Editing a minibinder against an archaeal hydrogenase maturation protease

The target is a hydrogenase maturation protease from a Desulfurococcaceae archaeon, possibly a single domain of it.

Target sequence: MHRLRCYLVDVIKSQEELKRKLVEFVGSGKPAIICLGSEFGGDDSVGLYIYEKLVAEGFENVVSCEDDLITCVYEVVSGGRPSTLIIIDAVDLGLTPGIIVTSYLEEVEESTTQISTHRLSLTAVVELLKEVAKYRFETVVIGIQIGRVGPDRGISDEVLRAADIVVHGLNGLREILRRGSISNPHT

The starting binder has 68 residues: MKFTRKERRLLELAEELAEEAIRKYREKFEEVGGNEEARRKVIEKFVKFLEVTPEIFEKLIERFEEEQ

Here is the predicted structure of the unmutated complex.
């Protein structure tokens, strides 16, 4: 939304732009993808939709979480020790449905009080697990602005189009990271 | 036991997160009703939560002791 003129959240218009931002966030590091979502939440299910698509594309560094963020994030950081967590979530920032935003987790939470006032869960879980994990990791959010469709409806077309952009951007990131790995053929 | 302000905040945060998760699992148990497949999935997730949560508290205490 338009208070983003203060550089806290980037609005993404294409899969190529998303890929470039993700490369900036991850660098040569090791990402893990955490897809958040509610199974029957209408647009709130977009993270699970993306999870299914990424698994179908052969991603091995992706998990899905519904309401139990503690268990989910703990197992990711304790198991794989990724340098970057990429969290995919439905957001309600008052933007046009289907708009994609991305930034570091703490910057998104500062941009909207609505995300942080009633749900302590995501920021709190990451803060807690940074103390537990005994290594440094960054957390990045890819947010998809949800529409006002009721919870017993499917995912809206505009949100599905956004989800496909996210999947393609992540495929692009994966391809770049694979090429960097291939440039060292001995490993 | 005397915790620093930061340590107390982290313990309170962990407790609040665990309580929220338990509340969500209770709601899920009620939502799935008699659907055996859905019930099994919820139970599997709840068992995992019960396994992980004590580990997190233990690691927090270990962290606090290491910093003394």
């Amino acid at each position: 939304m338009h208070r983003l003129r203060c550089y806290l959240v980037d609005v993404i218009k294409s899969q190529e732009e998303l890929k470039r931002k993700l490369v900036e966030f991850v660098g040569s590091g090791k990402p893990a993808i955490i897809c958040l979502g509610s199974e029957f939440g209408g647009d709130d299910s977009v993270g699970l939709y993306i999870y299914e698509k990424l698994v179908a594309e052969g991603f091995e560094n992706v998990v899905s979480c519904e309401d139990d963020l503690i268990t989910c994030v703990y197992e990711v950081v304790s198991g794989g020790r990724p340098s970057t967590l990429i969290i995919i979530d439905a957001v309600d920032l008052g933007l046009t449905p289907g708009i994609i935003v991305t930034s570091y987790l703490e910057e998104v939470e500062e941009s909207t009080t609505q995300i942080s006032t009633h749900r302590l869960s995501l920021t709190a879980v990451v803060e807690l697990l940074k103390e537990v994990a005994k290594y440094r990791f960054e957390t990045v959010v890819i947010g998809i602005q949800i529409g006002r469709v009721g919870p017993d409806r499917g995912i809206s077309d505009e949100v599905l189009r956004a989800a496909d952009i996210v999947v393609h951007g992540l495929n692009g990131l994966r391809e770049i990271l694979r090429r960097g790995s291939i440039s060292n053929p001995h490993t | 036991m005397k915790f620093t302000r930061k340590e107390r905040r982290l313990l309170e945060l962990a407790e609040e997160l665990a309580e929220e998760a338990i509340r969500k699992y209770r709601e899920k148990f009620e939502e799935v009703g008699g659907n055996e497949e859905a019930r099994r999935k919820v139970i599997e997730k709840f068992v995992k939560f019960l396994e992980v949560t004590p580990e997190i508290f233990e690691k927090l205490i270990e962290r606090f002791e290491e910093e003394q």

The target site combines an acidic loop (E66, D67, D68) with helical surfaces bearing hydrophobic residues (I70, Y74, A124, V125, L128, L129, V132) and polar ones (T71, E75, S121, E127, E131). The binder meets it with two helices, called helix 1 and helix 2 here. All structures and effects below come from structure prediction, and no binding was measured. Each candidate is made by editing the best design so far, initially the starting binder, and is compared with it.

1. L10R and K24I, both in helix 1, make predicted affinity much lower. Before the edits, L10 lies against target E131 and K24 against target D67; afterwards the binder cannot be placed reliably. Isoleucine removes a positive charge beside the acidic loop, and arginine puts one at a packing position. Either could be responsible.

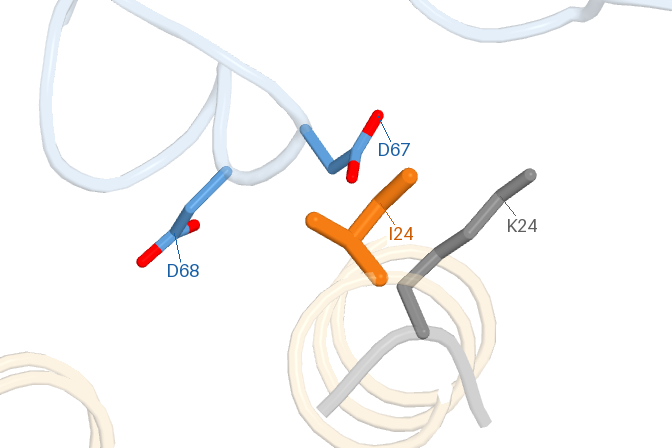
K24I near target D67 and D68, with the old side chain in gray, the new one in orange and target residues in blue. Throughout, dashed lines are the polar contacts of just the one model drawn; only those that persist from model to model count as bonds in the text.

2. With L13F in helix 1 and V52H in helix 2, predicted affinity is far lower, and no dependable complex emerges. L13 normally rests on target A124, and V52 on target T71 and Y74. Both replacements are larger, rigid rings, which may not fit where aliphatic side chains sit.

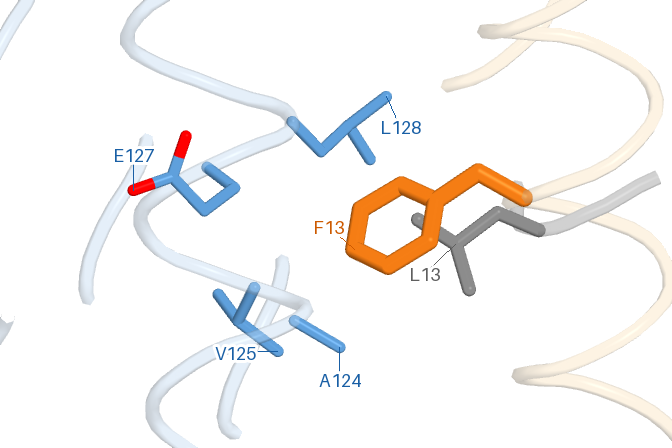
L13F beside target A124, V125, E127 and L128.

3. The helix 1 pair L10I and L13F also gives much lower predicted affinity. Their contacts with target E131 and A124 give way to an uncertain binding mode. Both positions stay hydrophobic, which suggests that shape matters too: isoleucine branches nearer the backbone than leucine, and phenylalanine is bulkier.

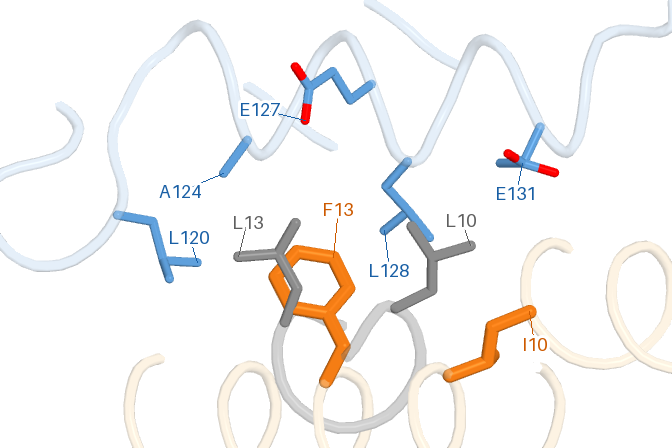
L10I and L13F facing target A124, E127, L128 and E131.

4. This candidate combines L17K and A21L in helix 1 with F49M in helix 2. Predicted affinity is sharply lower, with no trustworthy placement. L17 originally nestles among target I70, S121, A124 and V125, a largely nonpolar patch where burying a lysine should be costly. The other edits could contribute, since F49 leans on target D68 and A21 grazes it.

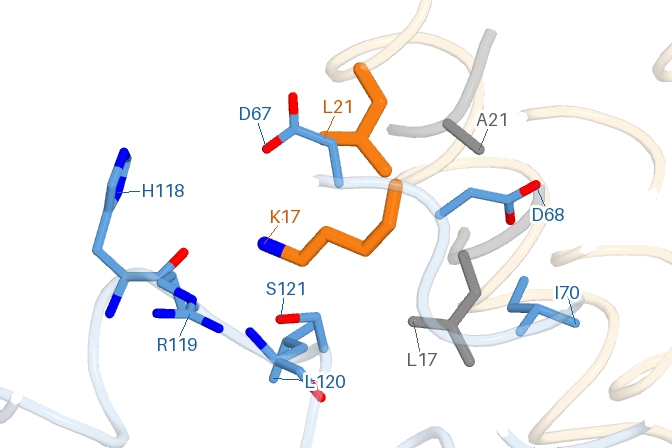
L17K and A21L near target D67, D68, I70 and S121.

5. E20S in helix 1 and L60V in helix 2 leave predicted affinity far lower and the binder's position unresolved. E20 only brushes target S121, whereas L60 covers target L128 and V132. Valine may be too short to reach that hydrophobic surface, although the loss of the glutamate could matter as well.

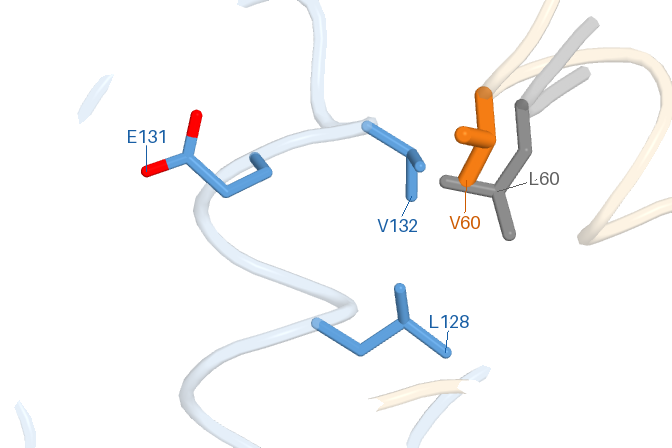
L60V opposite target L128, E131 and V132.

6. For L13F and K24P in helix 1, plus I56S in helix 2, predicted affinity is much lower. The original side chains touch target A124, D67, and the Y74 and L128 pair, respectively; the new ones yield no credible complex. Proline tends to break a helix, serine gives up hydrophobic bulk, and L13F has already accompanied other losses.

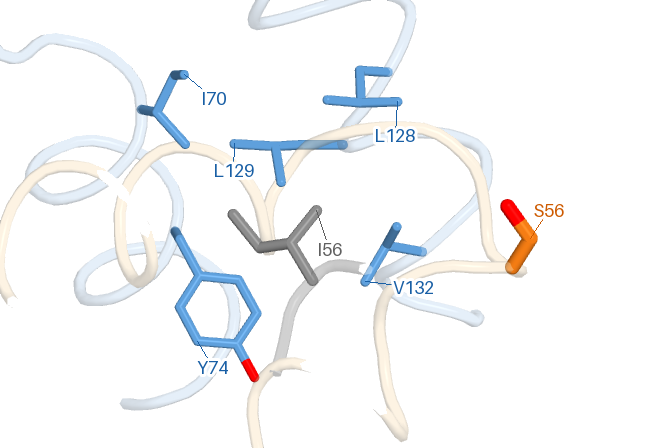
I56S among target I70, Y74, L128, L129 and V132.

7. E16F in helix 1 is paired with F49N in helix 2, and predicted affinity is far lower. The model no longer settles on an interface. E16 has no lasting target contact, while the F49 ring sits against target D68, so replacing that ring with a small amide is the likelier cause.

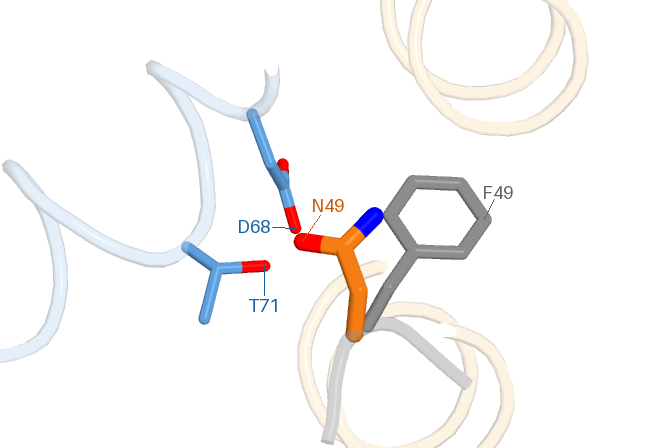
F49N next to target D68 and T71.

8. L10W in helix 1, with K48R and F49L in helix 2, produces a large drop in predicted affinity and an unreliable model. Arginine could in principle keep the salt bridge that K48 makes with target E75. Suspicion falls more on the bulky tryptophan beside target E131 and the loss of the ring against target D68.

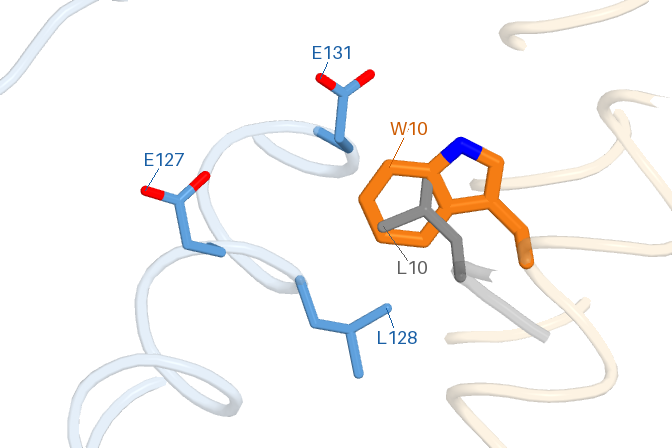
L10W near target E127, L128 and E131.

9. The edits K45R, E55L and R63H all lie in helix 2. Predicted affinity is much lower, and the docking is uncertain. K45 scarcely reaches target E66, but E55 hydrogen-bonds to target Y74 and R63 forms a salt bridge with target E131. Leucine cannot make that hydrogen bond, and the shorter, mostly neutral histidine is probably a poor partner for glutamate.

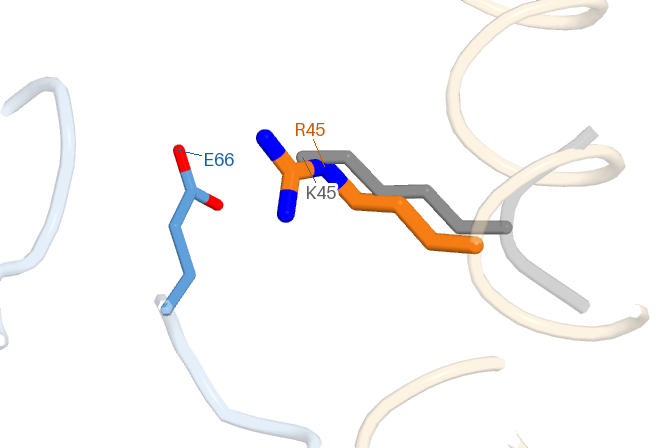
K45R beside target E66.

10. K48R, R63K and E66R, again all in helix 2, give higher predicted affinity. R48 keeps the packing and salt bridge with target E75, while K63 retains the bridge to target E131 and adds packing against it. Binder position 66 trades a salt bridge with target K134 for a nearby like charge. Elsewhere, binder K6 loses its bridge to target E131, and binder E67 no longer crowds that acid. The relieved repulsion may help, but these mixed changes do not clearly explain the gain. All three edits are carried forward.

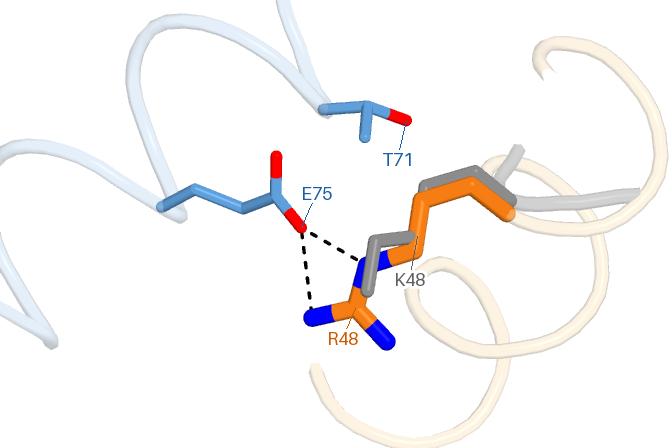
K48R alongside target T71 and E75.

11. With R9K, A14L and E20F in helix 1, predicted affinity is far lower and no convincing arrangement is found. In the best design so far, R9 only skims target E127, A14 touches target L128, and E20 now hydrogen-bonds to target S121. Phenylalanine cannot supply that bond and adds bulk, making it a plausible culprit.

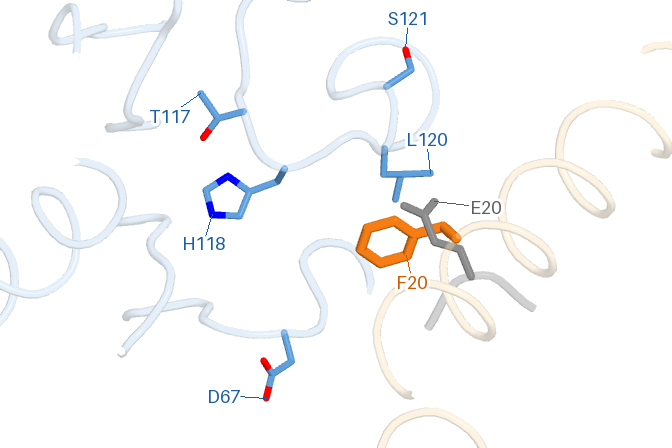
E20F near target D67, T117, H118, L120 and S121.

12. K24D in helix 1 joins V52S and I56A in helix 2. The result is much lower predicted affinity, without a well-defined complex. Aspartate would bring a negative charge to where K24 meets target D67. The smaller serine and alanine would also withdraw hydrophobic cover from target Y74, which both V52 and I56 contact.

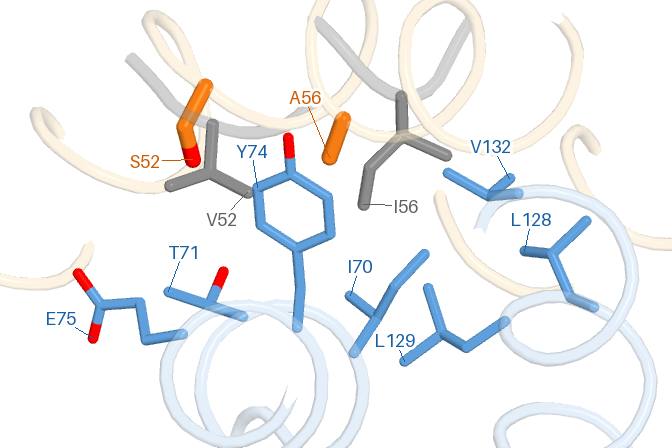
V52S and I56A facing target I70, T71, Y74 and L128.

13. L13I and K28G in helix 1, together with K59R in helix 2, lower predicted affinity greatly and leave the binding mode in doubt. Glycine removes the K28 salt bridge to target E66 and may loosen the helix. The other edits are conservative but reshape side chains that fit against the target, L13 at A124 and K59 at Y74 and V132.

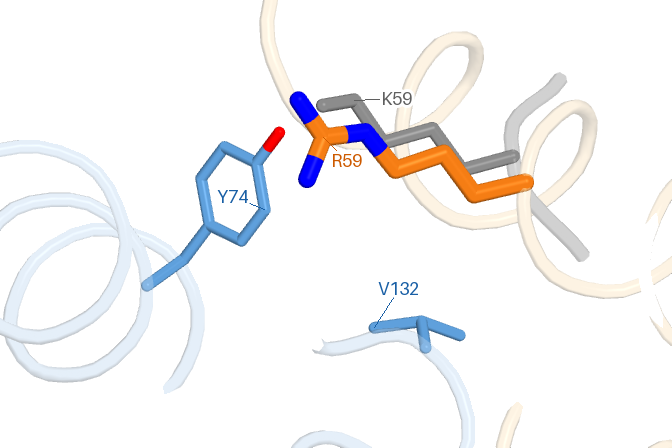
K59R beside target Y74 and V132.

14. After E20T and E31L in helix 1, predicted affinity is far lower, and the binder has no reliable placement. E31 is only marginally in contact with target F40. Threonine can form hydrogen bonds but may be too short to reach target S121 as E20 does. Serine, phenylalanine and threonine at position 20 have all accompanied losses, though never as lone edits.

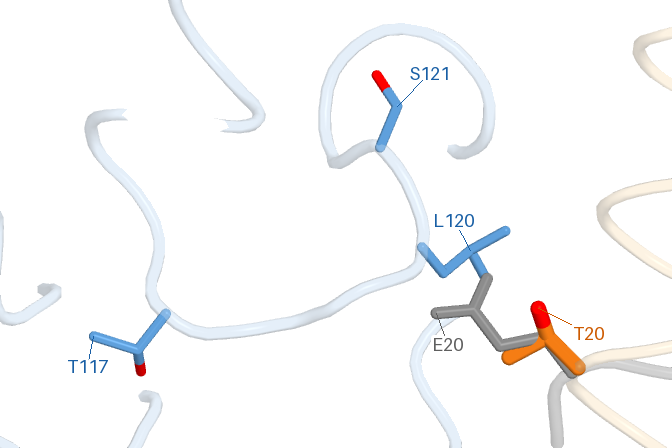
E20T opposite target T117, L120 and S121.

15. A14L and A21T enlarge side chains in helix 1, and predicted affinity is higher. L14 stays on target L128 with more hydrophobic surface to offer, and T21 rests on target D68, which alanine hardly reaches. Binder K6 regains its bridge to target E131, and binder I56 picks up target L129. Better filling of the interface is a reasonable explanation, and it suggests that A14L is not by itself the problem in candidate 11. Both edits are kept.

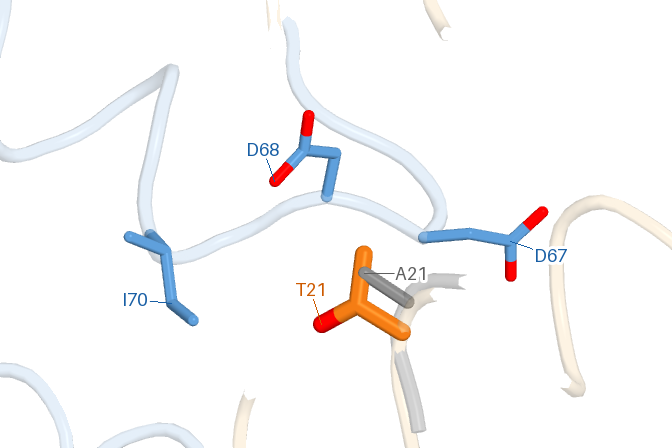
A21T near target D67, D68 and I70.

16. E27A and E30A in helix 1 leave predicted affinity essentially unchanged. Neither position holds a steady target contact before or after, so their charges appear to matter little. Binder L10 gains a contact with target L128 without evident benefit, and the edits are not retained.

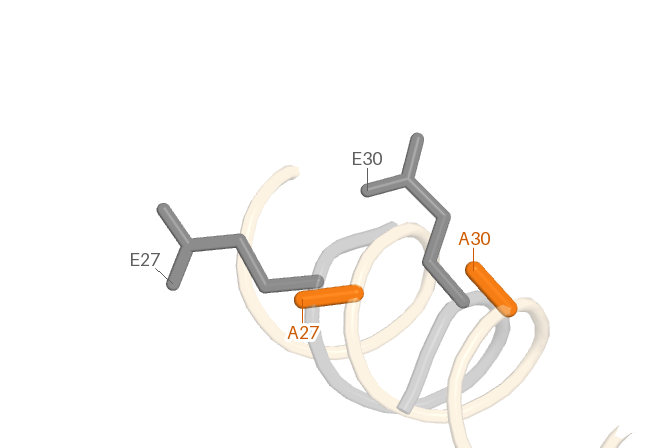
E27A and E30A, with no target residue close enough to draw.

17. K6R in helix 1, combined with I43E and P54A in helix 2, yields higher predicted affinity. R6 preserves the salt bridge to target E131, while positions 43 and 54 remain out of steady contact. Packing shifts toward helix 1: L10 gains target E127 and L128, and L13 also gains L128. In helix 2, I56 and L60 leave target L128, and K59 stops packing against target Y74. Removing the proline may steady that helix, but no single edit can be credited. This becomes the best design so far.

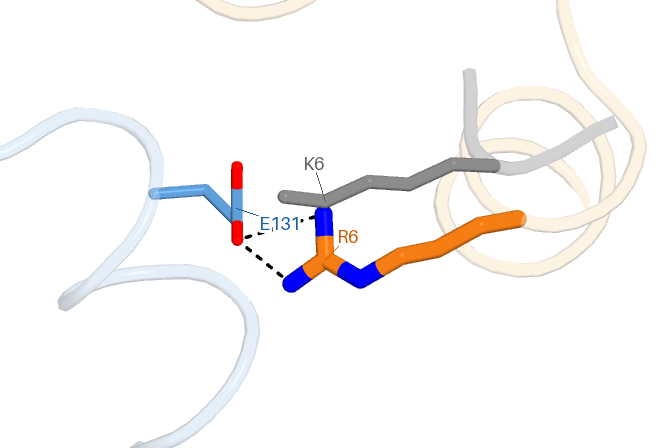
K6R next to target E131.

18. Y25H in helix 1, with R48L and F49Y in helix 2, makes predicted affinity much lower. Y25 both hydrogen-bonds to and lies against target D68, whereas H25 makes no steady contact. L48 touches target T71 in place of the salt bridge to E75, and Y49 moves from target D68 to I70. Binder T21 and K24 also lose target D68 and D67, and binder L13 loses L128, while binder E55 gains packing on target Y74. Releasing the acidic loop and E75 probably accounts for much of the decline.

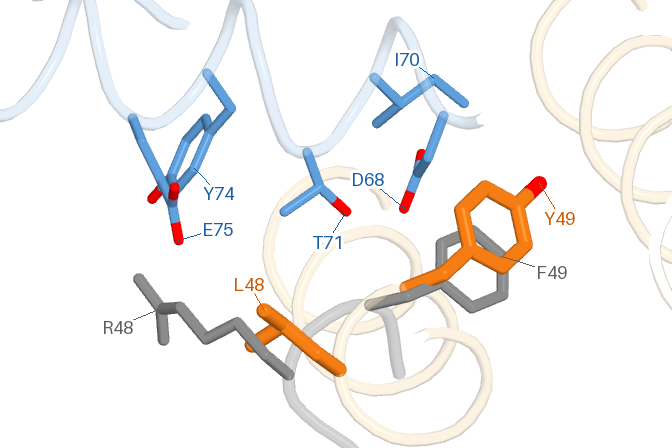
R48L and F49Y among target D68, I70, T71, Y74 and E75.

The best design overall is candidate 17, which carries K6R, A14L, A21T, I43E, K48R, P54A, R63K and E66R. Its interface is modelled with confidence, and its predicted affinity is far higher than that of the starting binder.

Final sequence: MKFTRRERRLLELLEELAEETIRKYREKFEEVGGNEEARRKVEEKFVRFLEVTAEIFEKLIEKFEREQ

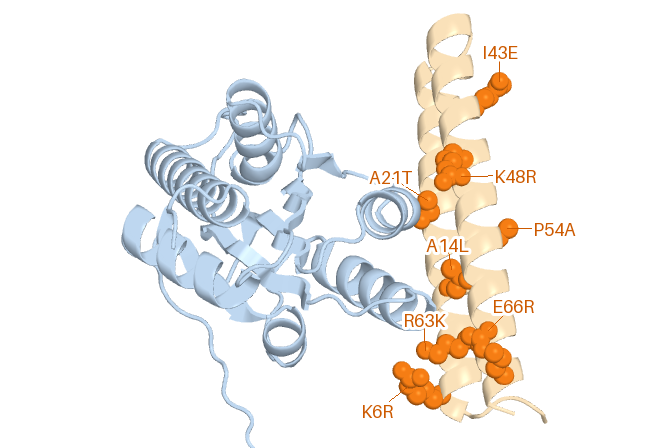
The whole final complex, with the target in pale blue, the binder in pale orange and side chains that differ from the start as orange spheres.

Because every candidate combines edits, the preferences at single positions are inferences. At the hydrophobic center, the predictions favor leucines at binder positions 10, 13, 14 and 17, covering target I70, A124, V125 and L128. They also favor binder V52, I56 and L60, which between them cover target I70, Y74, L129 and V132.

Around that center, the predictions favor positive side chains facing the target's acids: binder R6 and K63 at E131, R48 at E75, and K24 and K28 at D67. Target D68 is best served by the binder's aromatic Y25 and F49 and the small T21. Binder E20 supplies a hydrogen bond to target S121, and binder E55 and K59 do so to target Y74.

The predictions argue against rings at binder positions 10, 13 and 52, charge at 10 and 17, and smaller side chains at 52, 56 and 60. They also disfavor replacing E20, Y25 or F49, removing positive charge opposite the target's acids, and introducing proline or glycine into helix 1.